# Mutating a nanobody against a tetratricopeptide repeat protein

The surface this nanobody covers is mostly helical, with a cluster of aromatic side chains, charged residues beside it and a few loops. It belongs to a tetratricopeptide repeat-containing protein from Lewinellaceae. Every structure and binding outcome here comes from computation rather than experiment.

Target sequence: MTRKERIEAMLLENPKDAFLRFALAKEHEKEGADAGAREIYEQLVQDEPEYVGTYYHLGKTLERLNEQSEAWRIYSEGIRVTRRLGEKHAMSELAGARLELGDEDDFE

Starting nanobody: QLQLVESGGGLVQAGGSMRLSCAASGTIIDSQVGWHRQAPGKQRELVAKIFLWSGIYDDSVKGRFTISRDNTKNTVYLQMNSLKVEDTAVYYCAAQSVEDVEIEYWGQGTQVTVSS

Modelled complex:
């Protein structure tokens, strides 16, 4: 069995597990299937908005898909969530990623 | 191969506090790390786990235990407050990488004994 198939089998037993869903999205990324990864990460953001690692990885996936405006939006949402939660390390990573995209005037 | 070493266990009176440490031999940044416990004659059960700054707790320990991590030391902590006799168990640290979810690494365990 491939790693992806093993993750899918584990998800049959626990379909909402955020760690396994995140791991499956990472397998899609490795295969170059960024649209599939995006879909999983978007569902994670909806289902688990305080699972703060998702914002960074979704943003990077959107950049690879040439969706820079959406990446800006997702990084900005992640910054708001991490600030609310006091998650300084995650907030700093998100702020750095957003800054690399460009200037607030270009996106907001 | 990742190695995990637990420390901090021992004997404590009910109502007391104790902090367990799980030191990893390598990076755990992309790993889910959890604490499990096994009382004599019982099956091993999850106590708490942490991934990407989000902690999940068994209902029996919510409000009393806090899981945290220090990625610069590759270490995960379990702060245990308001300890009860029923918290007596061997506590095991386990780690599971997002890159290899079917493989779990386990420590050897540390005994926690809560006396009344």
């Amino acid at each position: 069995m491939t790693r992806k198939e093993r993750i899918e089998a584990m998800l049959l037993e626990n379909p909402k597990d955020a760690f396994l869903r995140f791991a499956l999205a990472k397998e899609h990324e490795k295969e170059g299937a960024d649209a599939g990864a995006r879909e999983i990460y978007e569902q994670l953001v909806q289902d688990e908005p305080e699972y703060v690692g998702t914002y960074y990885h979704l943003g990077k996936t959107l950049e690879r898909l040439n969706e820079q405006s959406e990446a800006w939006r997702i990084y900005s949402e992640g910054i708001r969530v991490t600030r609310r939660l006091g998650e300084k390390h995650a907030m700093s990573e998100l702020a750095g990623a957003r800054l690399e995209l460009g200037d607030e005037d270009d996106f907001e | 191969q990742l190695q995990l070493v637990e420390s901090g266990g021992g004997l404590v009176q009910a109502g007391g506090s104790m902090r367990l440490s799980c030191a990893a031999s390598g990076t755990i940044i992309d790993s889910q790390v959890g604490w499990h416990r096994q009382a004599p004659g019982k099956q091993r059960e999850l106590v708490a786990k942490i991934f990407l700054w989000s902690g999940i707790y068994d209902d029996s320990v919510k409000g009393r235990f806090t899981i945290s991590r220090d990625n610069t030391k590759n270490t995960v902590y379990l702060q245990m407050n308001s300890l009860k006799v029923e918290d007596t168990a061997v506590y095991y640290c386990a780690a599971q990488s997002v890159e290899d979810v079917e493989i779990e690494y386990w420590g050897q365990g540390t005994q926690v004994t809560v006396s009344s």

Numbering is sequential along each chain, not by an antibody scheme. The binder's three variable loops, CDR1 to CDR3, converge on target F19. CDR2 also covers target F22, Y51 and H89, while CDR3 reaches the target's basic R3 and R6.

## Design 1: D100E

Binder D100, in CDR3, only grazes target R3. With the D100E mutation, predicted binding is preserved, and the starting design remains the running best.

The longer glutamate still just brushes R3, so its reach seems to add little. Elsewhere, binder K49 loses its salt bridge with target D17, and binder S54 its hydrogen bond to the backbone of target E50.

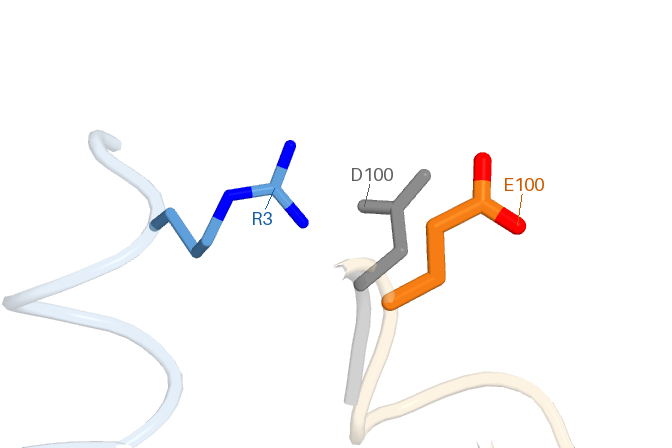
D100E beside target R3, with the old side chain in gray, the new one in orange and the target in blue. Throughout, dashed lines are the polar contacts of just the one model drawn; the text counts only contacts that most of the models share.

## Design 2: S54E and V98M

In CDR2, S54 rests against target Y51 and hydrogen-bonds to the backbone of E50. In CDR3, V98 contacts target F19, F22 and A23. When binding is modelled for this pair, the result is a large loss relative to the running best.

No reliable pose emerges. Either larger side chain might crowd the interface, but their effects cannot be separated.

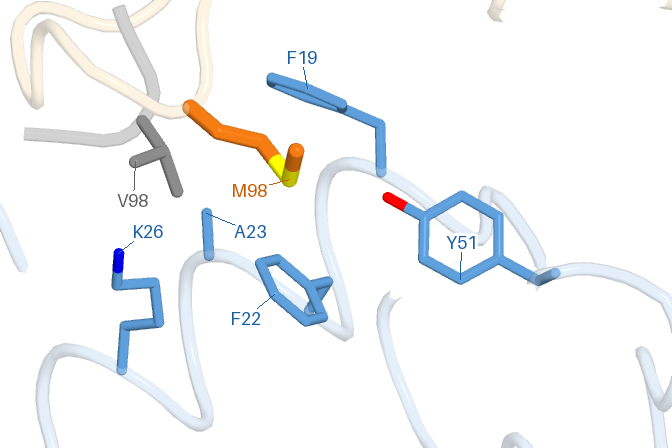
V98M with target F19, F22, A23, K26 and Y51.

## Design 3: G55T

G55, in CDR2, has no lasting contact with the target. Put simply, G55T is predicted to make the binder stick more tightly, and it is carried forward.

Threonine only skims target E87. Nearby, binder W53 gains target A90, and binder S54 trades its backbone partner, target E50, for G53. Binder L52 loses target G53, and binder V98 loses target F22. Threonine is less flexible than glycine, so the benefit may come from reshaping the loop.

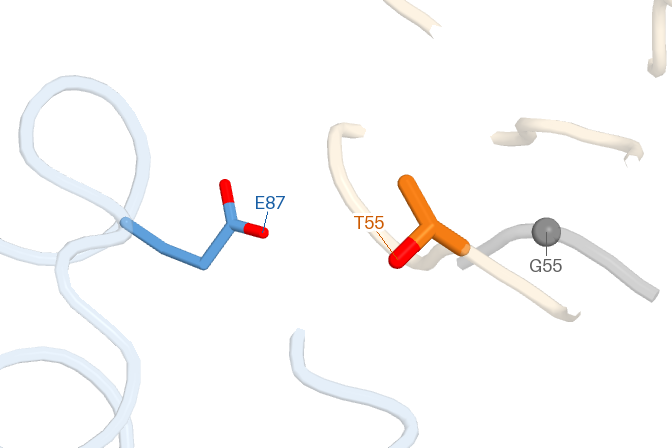
G55T beside target E87.

## Design 4: Q32V and S54V

Q32, in CDR1, lies against target F19. Binder S54 now touches target Y51 and hydrogen-bonds to the backbone of V52 and G53. The computed verdict on two valines is a major setback.

The complex has no dependable geometry. Both mutations replace a polar group with a branched hydrocarbon, and either could be responsible.

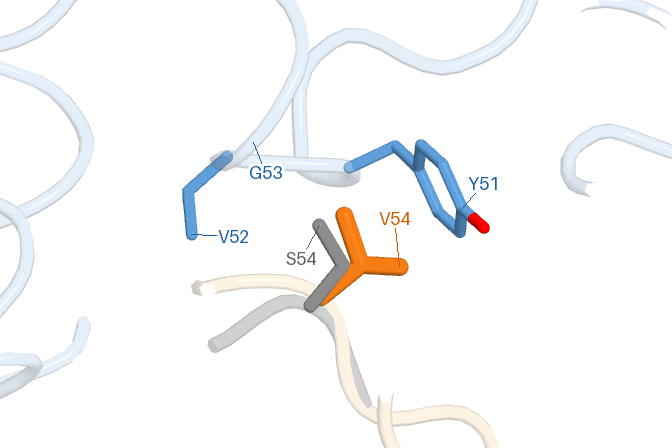
S54V overlaid on the earlier design's pose, with target Y51, V52 and G53.

## Design 5: S54I

Here binder S54 changes alone, putting isoleucine at its contact with target Y51, V52 and G53. Predicted binding is sharply diminished.

The binder cannot be placed with confidence. Isoleucine adds bulk and has no hydroxyl, which probably suits a close approach to the target backbone poorly.

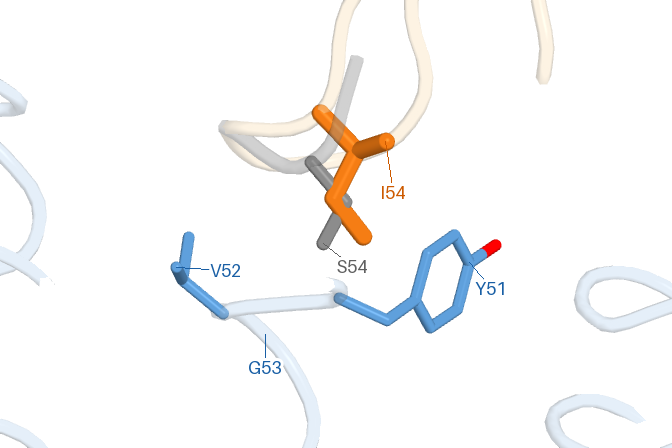
S54I with target Y51, V52 and G53.

## Design 6: F51K

F51, in CDR2, nestles among target F19, F22 and Y51. Modelling the lysine variant gives a heavy loss relative to the running best.

No convincing arrangement is found. Lysine removes a ring and brings a charge into an aromatic cluster, where shedding its water is likely to be costly.

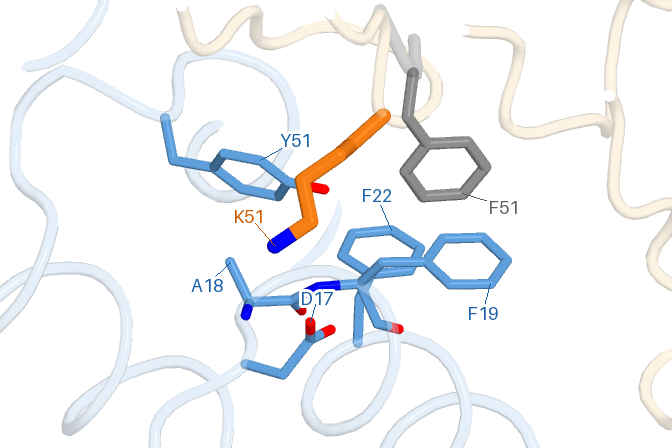
F51K overlaid on the earlier design's pose, with target D17, A18, F19, F22 and Y51.

## Design 7: S54W

Tryptophan replaces binder S54, which sits against target Y51 and bonds to the adjoining backbone. In short, S54W is expected to make the binder hold far less tightly.

Its pose is uncertain. An indole could in principle stack on tyrosine, but this position probably lacks the room.

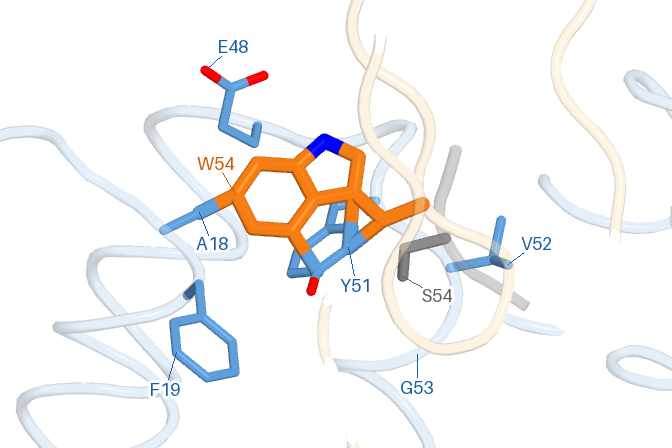
S54W with target A18, F19, E48, Y51, V52 and G53.

## Design 8: Q32M

Binder Q32, which touches target F19, becomes the similarly sized but nonpolar methionine. The prediction for Q32M is a severe setback.

There are no trustworthy new contacts to inspect. The glutamine amide may help organize the binder's loops, though its contact with F19 does not explain the result.

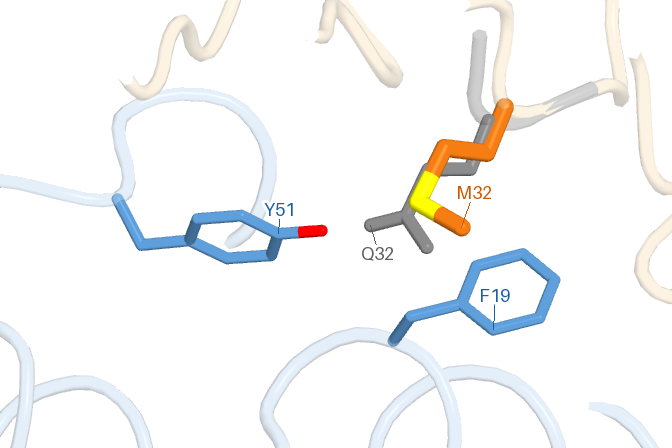
Q32M with target F19 and Y51.

## Design 9: W53Q

W53, in CDR2, leans on target H89 and A90. With glutamine in its place, modelled binding is greatly diminished.

The binder finds no well-defined position. Glutamine can donate a hydrogen bond as tryptophan can, but presumably cannot replace its broad, flat surface.

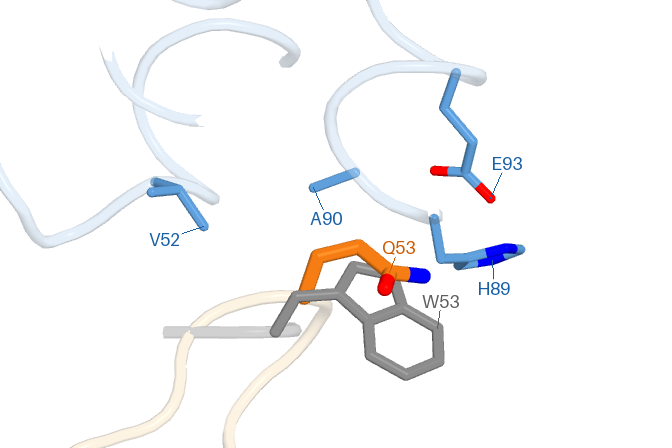
W53Q with target V52, H89, A90 and E93.

## Design 10: S54M

Methionine takes the place of binder S54 against target Y51 and the backbone of V52 and G53. Computed binding for this variant falls far below the running best.

No pose is well supported. Methionine is flexible and unbranched, so the difficulty at this position seems to go beyond rigid shape.

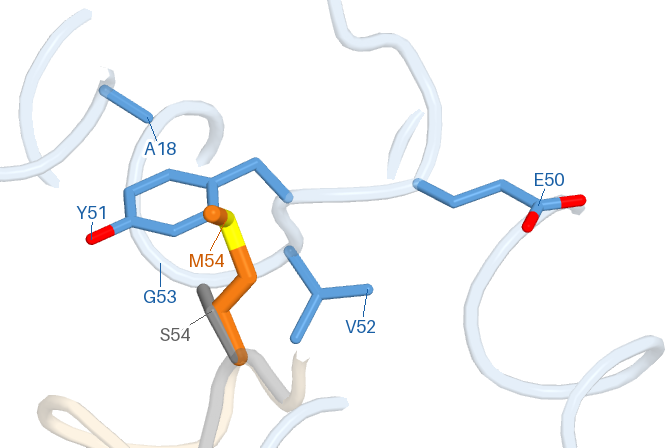
S54M overlaid on the earlier design's pose, with target A18, E50, Y51, V52 and G53.

## Design 11: S54L

Binder S54, with the same contacts to target Y51, V52 and G53, becomes leucine. Simply stated, the binder is predicted to stick much less tightly.

Its placement is unresolved. Leucine branches farther from the backbone than isoleucine, but likely shares the problems of added bulk and a missing hydroxyl.

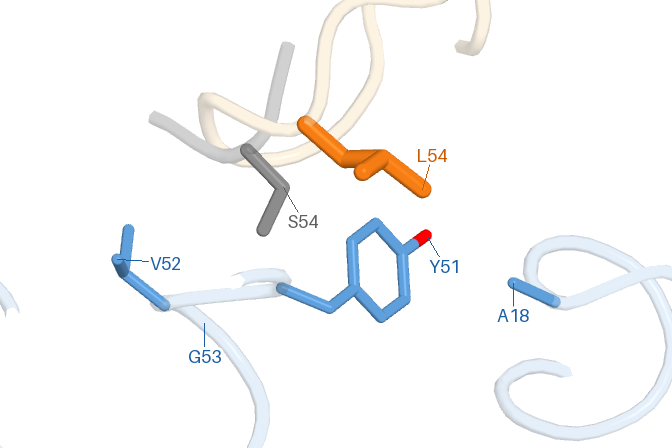
S54L with target A18, Y51, V52 and G53.

## Design 12: W53Y

This mutation exchanges one aromatic side chain for another where binder W53 meets target H89 and A90. In summary, W53Y is a large predicted setback.

The model settles on no clear complex. Taken with W53Q, this suggests that the site needs the size or shape of the indole, beyond aromatic character alone.

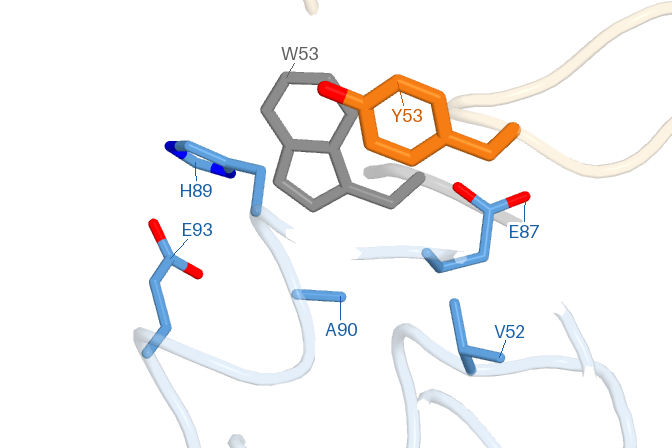
W53Y with target V52, E87, H89, A90 and E93.

## Design 13: Q96I

Q96, in CDR3, presses against target F19. With isoleucine there, predicted binding is enhanced, and Q96I joins G55T in the running best.

I96 touches the same ring, and a hydrocarbon probably matches it better than a polar amide does. Compare Q32M: two binder glutamines contact F19, yet they respond oppositely to the nonpolar replacements tried.

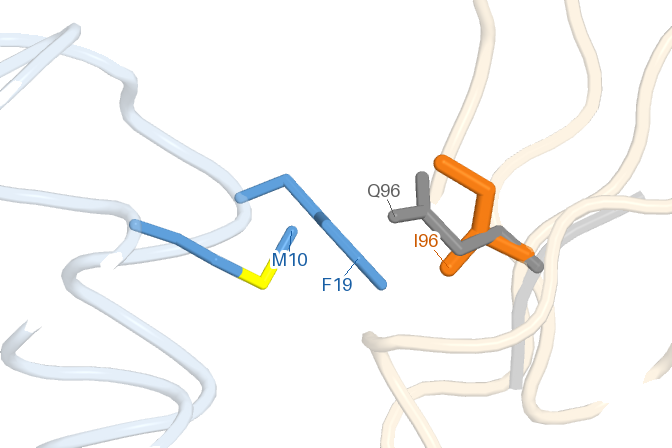
Q96I with target M10 and F19.

## Design 14: F51Y and E99D

Binder F51 contacts target F19, F22 and Y51. In CDR3, E99 makes a backbone hydrogen bond to target R3 and a salt bridge with K30, and lies near the like-charged E27. Modelling the pair gives a gain over the running best, and both mutations are carried forward.

Binder Y51 keeps target F19 and F22 but loses target Y51. D99 forms a salt bridge with target R3 and a backbone hydrogen bond to R6. Target R6 also gains a salt bridge with binder D100 and contact with V101, while binder L52 and V98 lose target F22 and A23, respectively. Better charge pairing may explain the gain, but neither mutation can be credited alone.

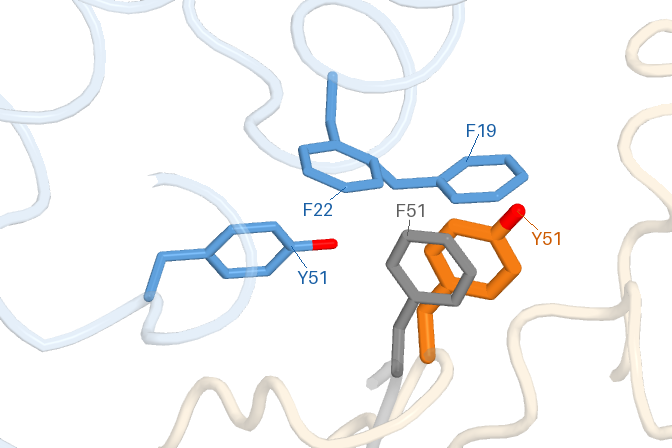
Binder F51Y with target F19, F22 and Y51.

## Design 15: S54A

In the running best, binder S54 touches target Y51 and hydrogen-bonds to the backbone of G53. Alanine removes only its hydroxyl. Put simply, S54A is predicted to loosen binding greatly.

A54 still touches target Y51, but the hydrogen bond is gone. Binder D99, D100 and V101 lose their new contacts with target R6, and the backbone bond of D99 moves to R3. Binder L52 and V98 regain target F22 and A23. Since alanine fares badly along with the larger replacements, the missing hydroxyl is the likeliest common cause.

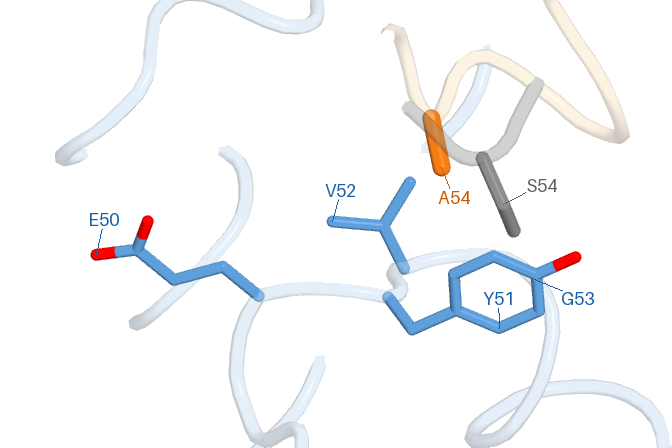
S54A with target E50, Y51, V52 and G53.

## Design 16: W53G and I103R

Binder W53 rests on target H89, while I103, in CDR3, has no consistent target contact. The computed result for the pair is a major setback.

No credible pose remains. Losing the indole would fit the other W53 results, although the added arginine may also contribute.

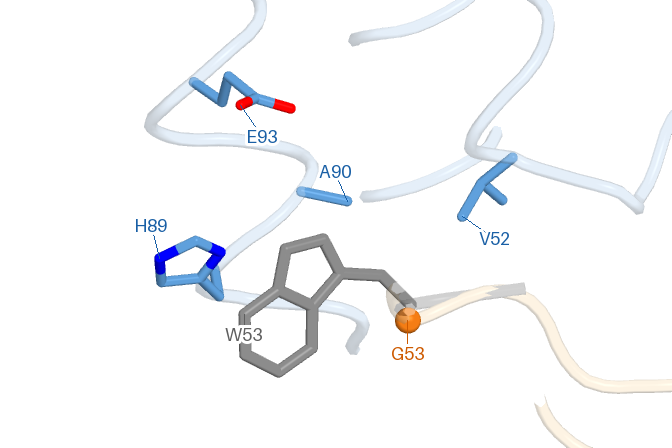
W53G overlaid on the earlier design's pose, with target V52, H89, A90 and E93.

## Design 17: Q32M and I96Q

Binder Q32 and I96 both touch target F19, and these mutations swap which position is polar. Predicted binding is strongly diminished.

The bound arrangement is unclear. Designs 8 and 13 suggest that both changes are unfavorable, so the two positions appear not to be interchangeable.

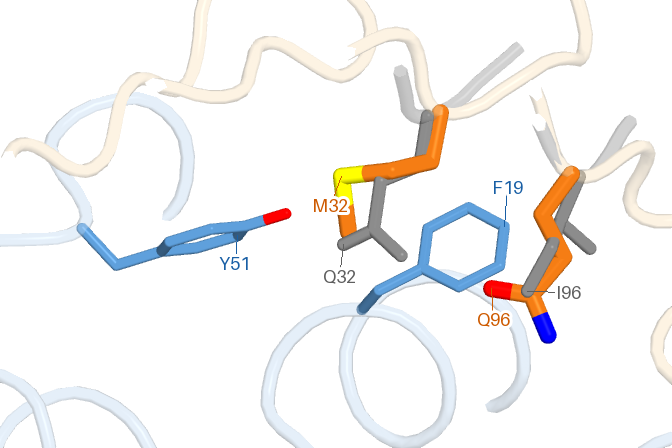
Q32M and I96Q with target F19 and Y51.

## The overall best: F51Y, G55T, Q96I and E99D

Design 14 is the overall best. Its predicted binding is far better than that of the starting design, and its modelled interface is moderately confident.

Final nanobody: QLQLVESGGGLVQAGGSMRLSCAASGTIIDSQVGWHRQAPGKQRELVAKIYLWSTIYDDSVKGRFTISRDNTKNTVYLQMNSLKVEDTAVYYCAAISVDDVEIEYWGQGTQVTVSS

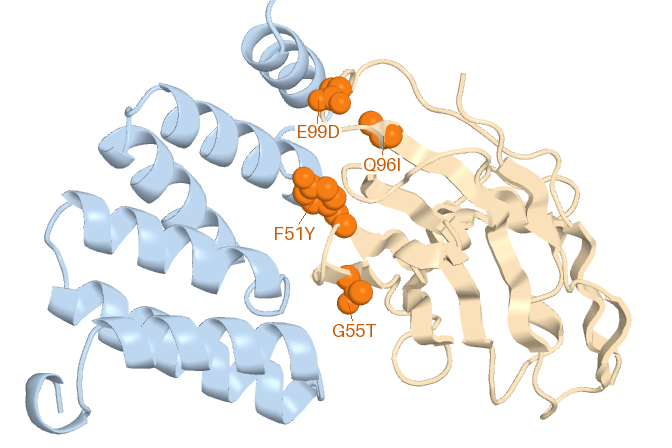
The whole final complex, with the target in pale blue, the binder in pale orange and side chains that differ from the start as orange spheres.

## What this target wants from a binder

The predictions favor covering target F19 with an aromatic ring at binder position 51, which also reaches target F22, and with nonpolar I96 and V101. Binder position 32 does best as glutamine among the residues tried.

In CDR2, they favor tryptophan at 53 against target H89, serine at 54 for its hydrogen bond to the target backbone, and threonine over glycine at 55. The best model also pairs binder K49 with target D17, and the acidic D99, D100 and E102 of CDR3 with the target's R3 and R6 patch, although the individual value of these salt bridges is untested.

The changes to avoid, on these predictions, are lysine at binder position 51, methionine at 32, a smaller side chain at 53, and any tested replacement for serine at 54, whether larger or smaller.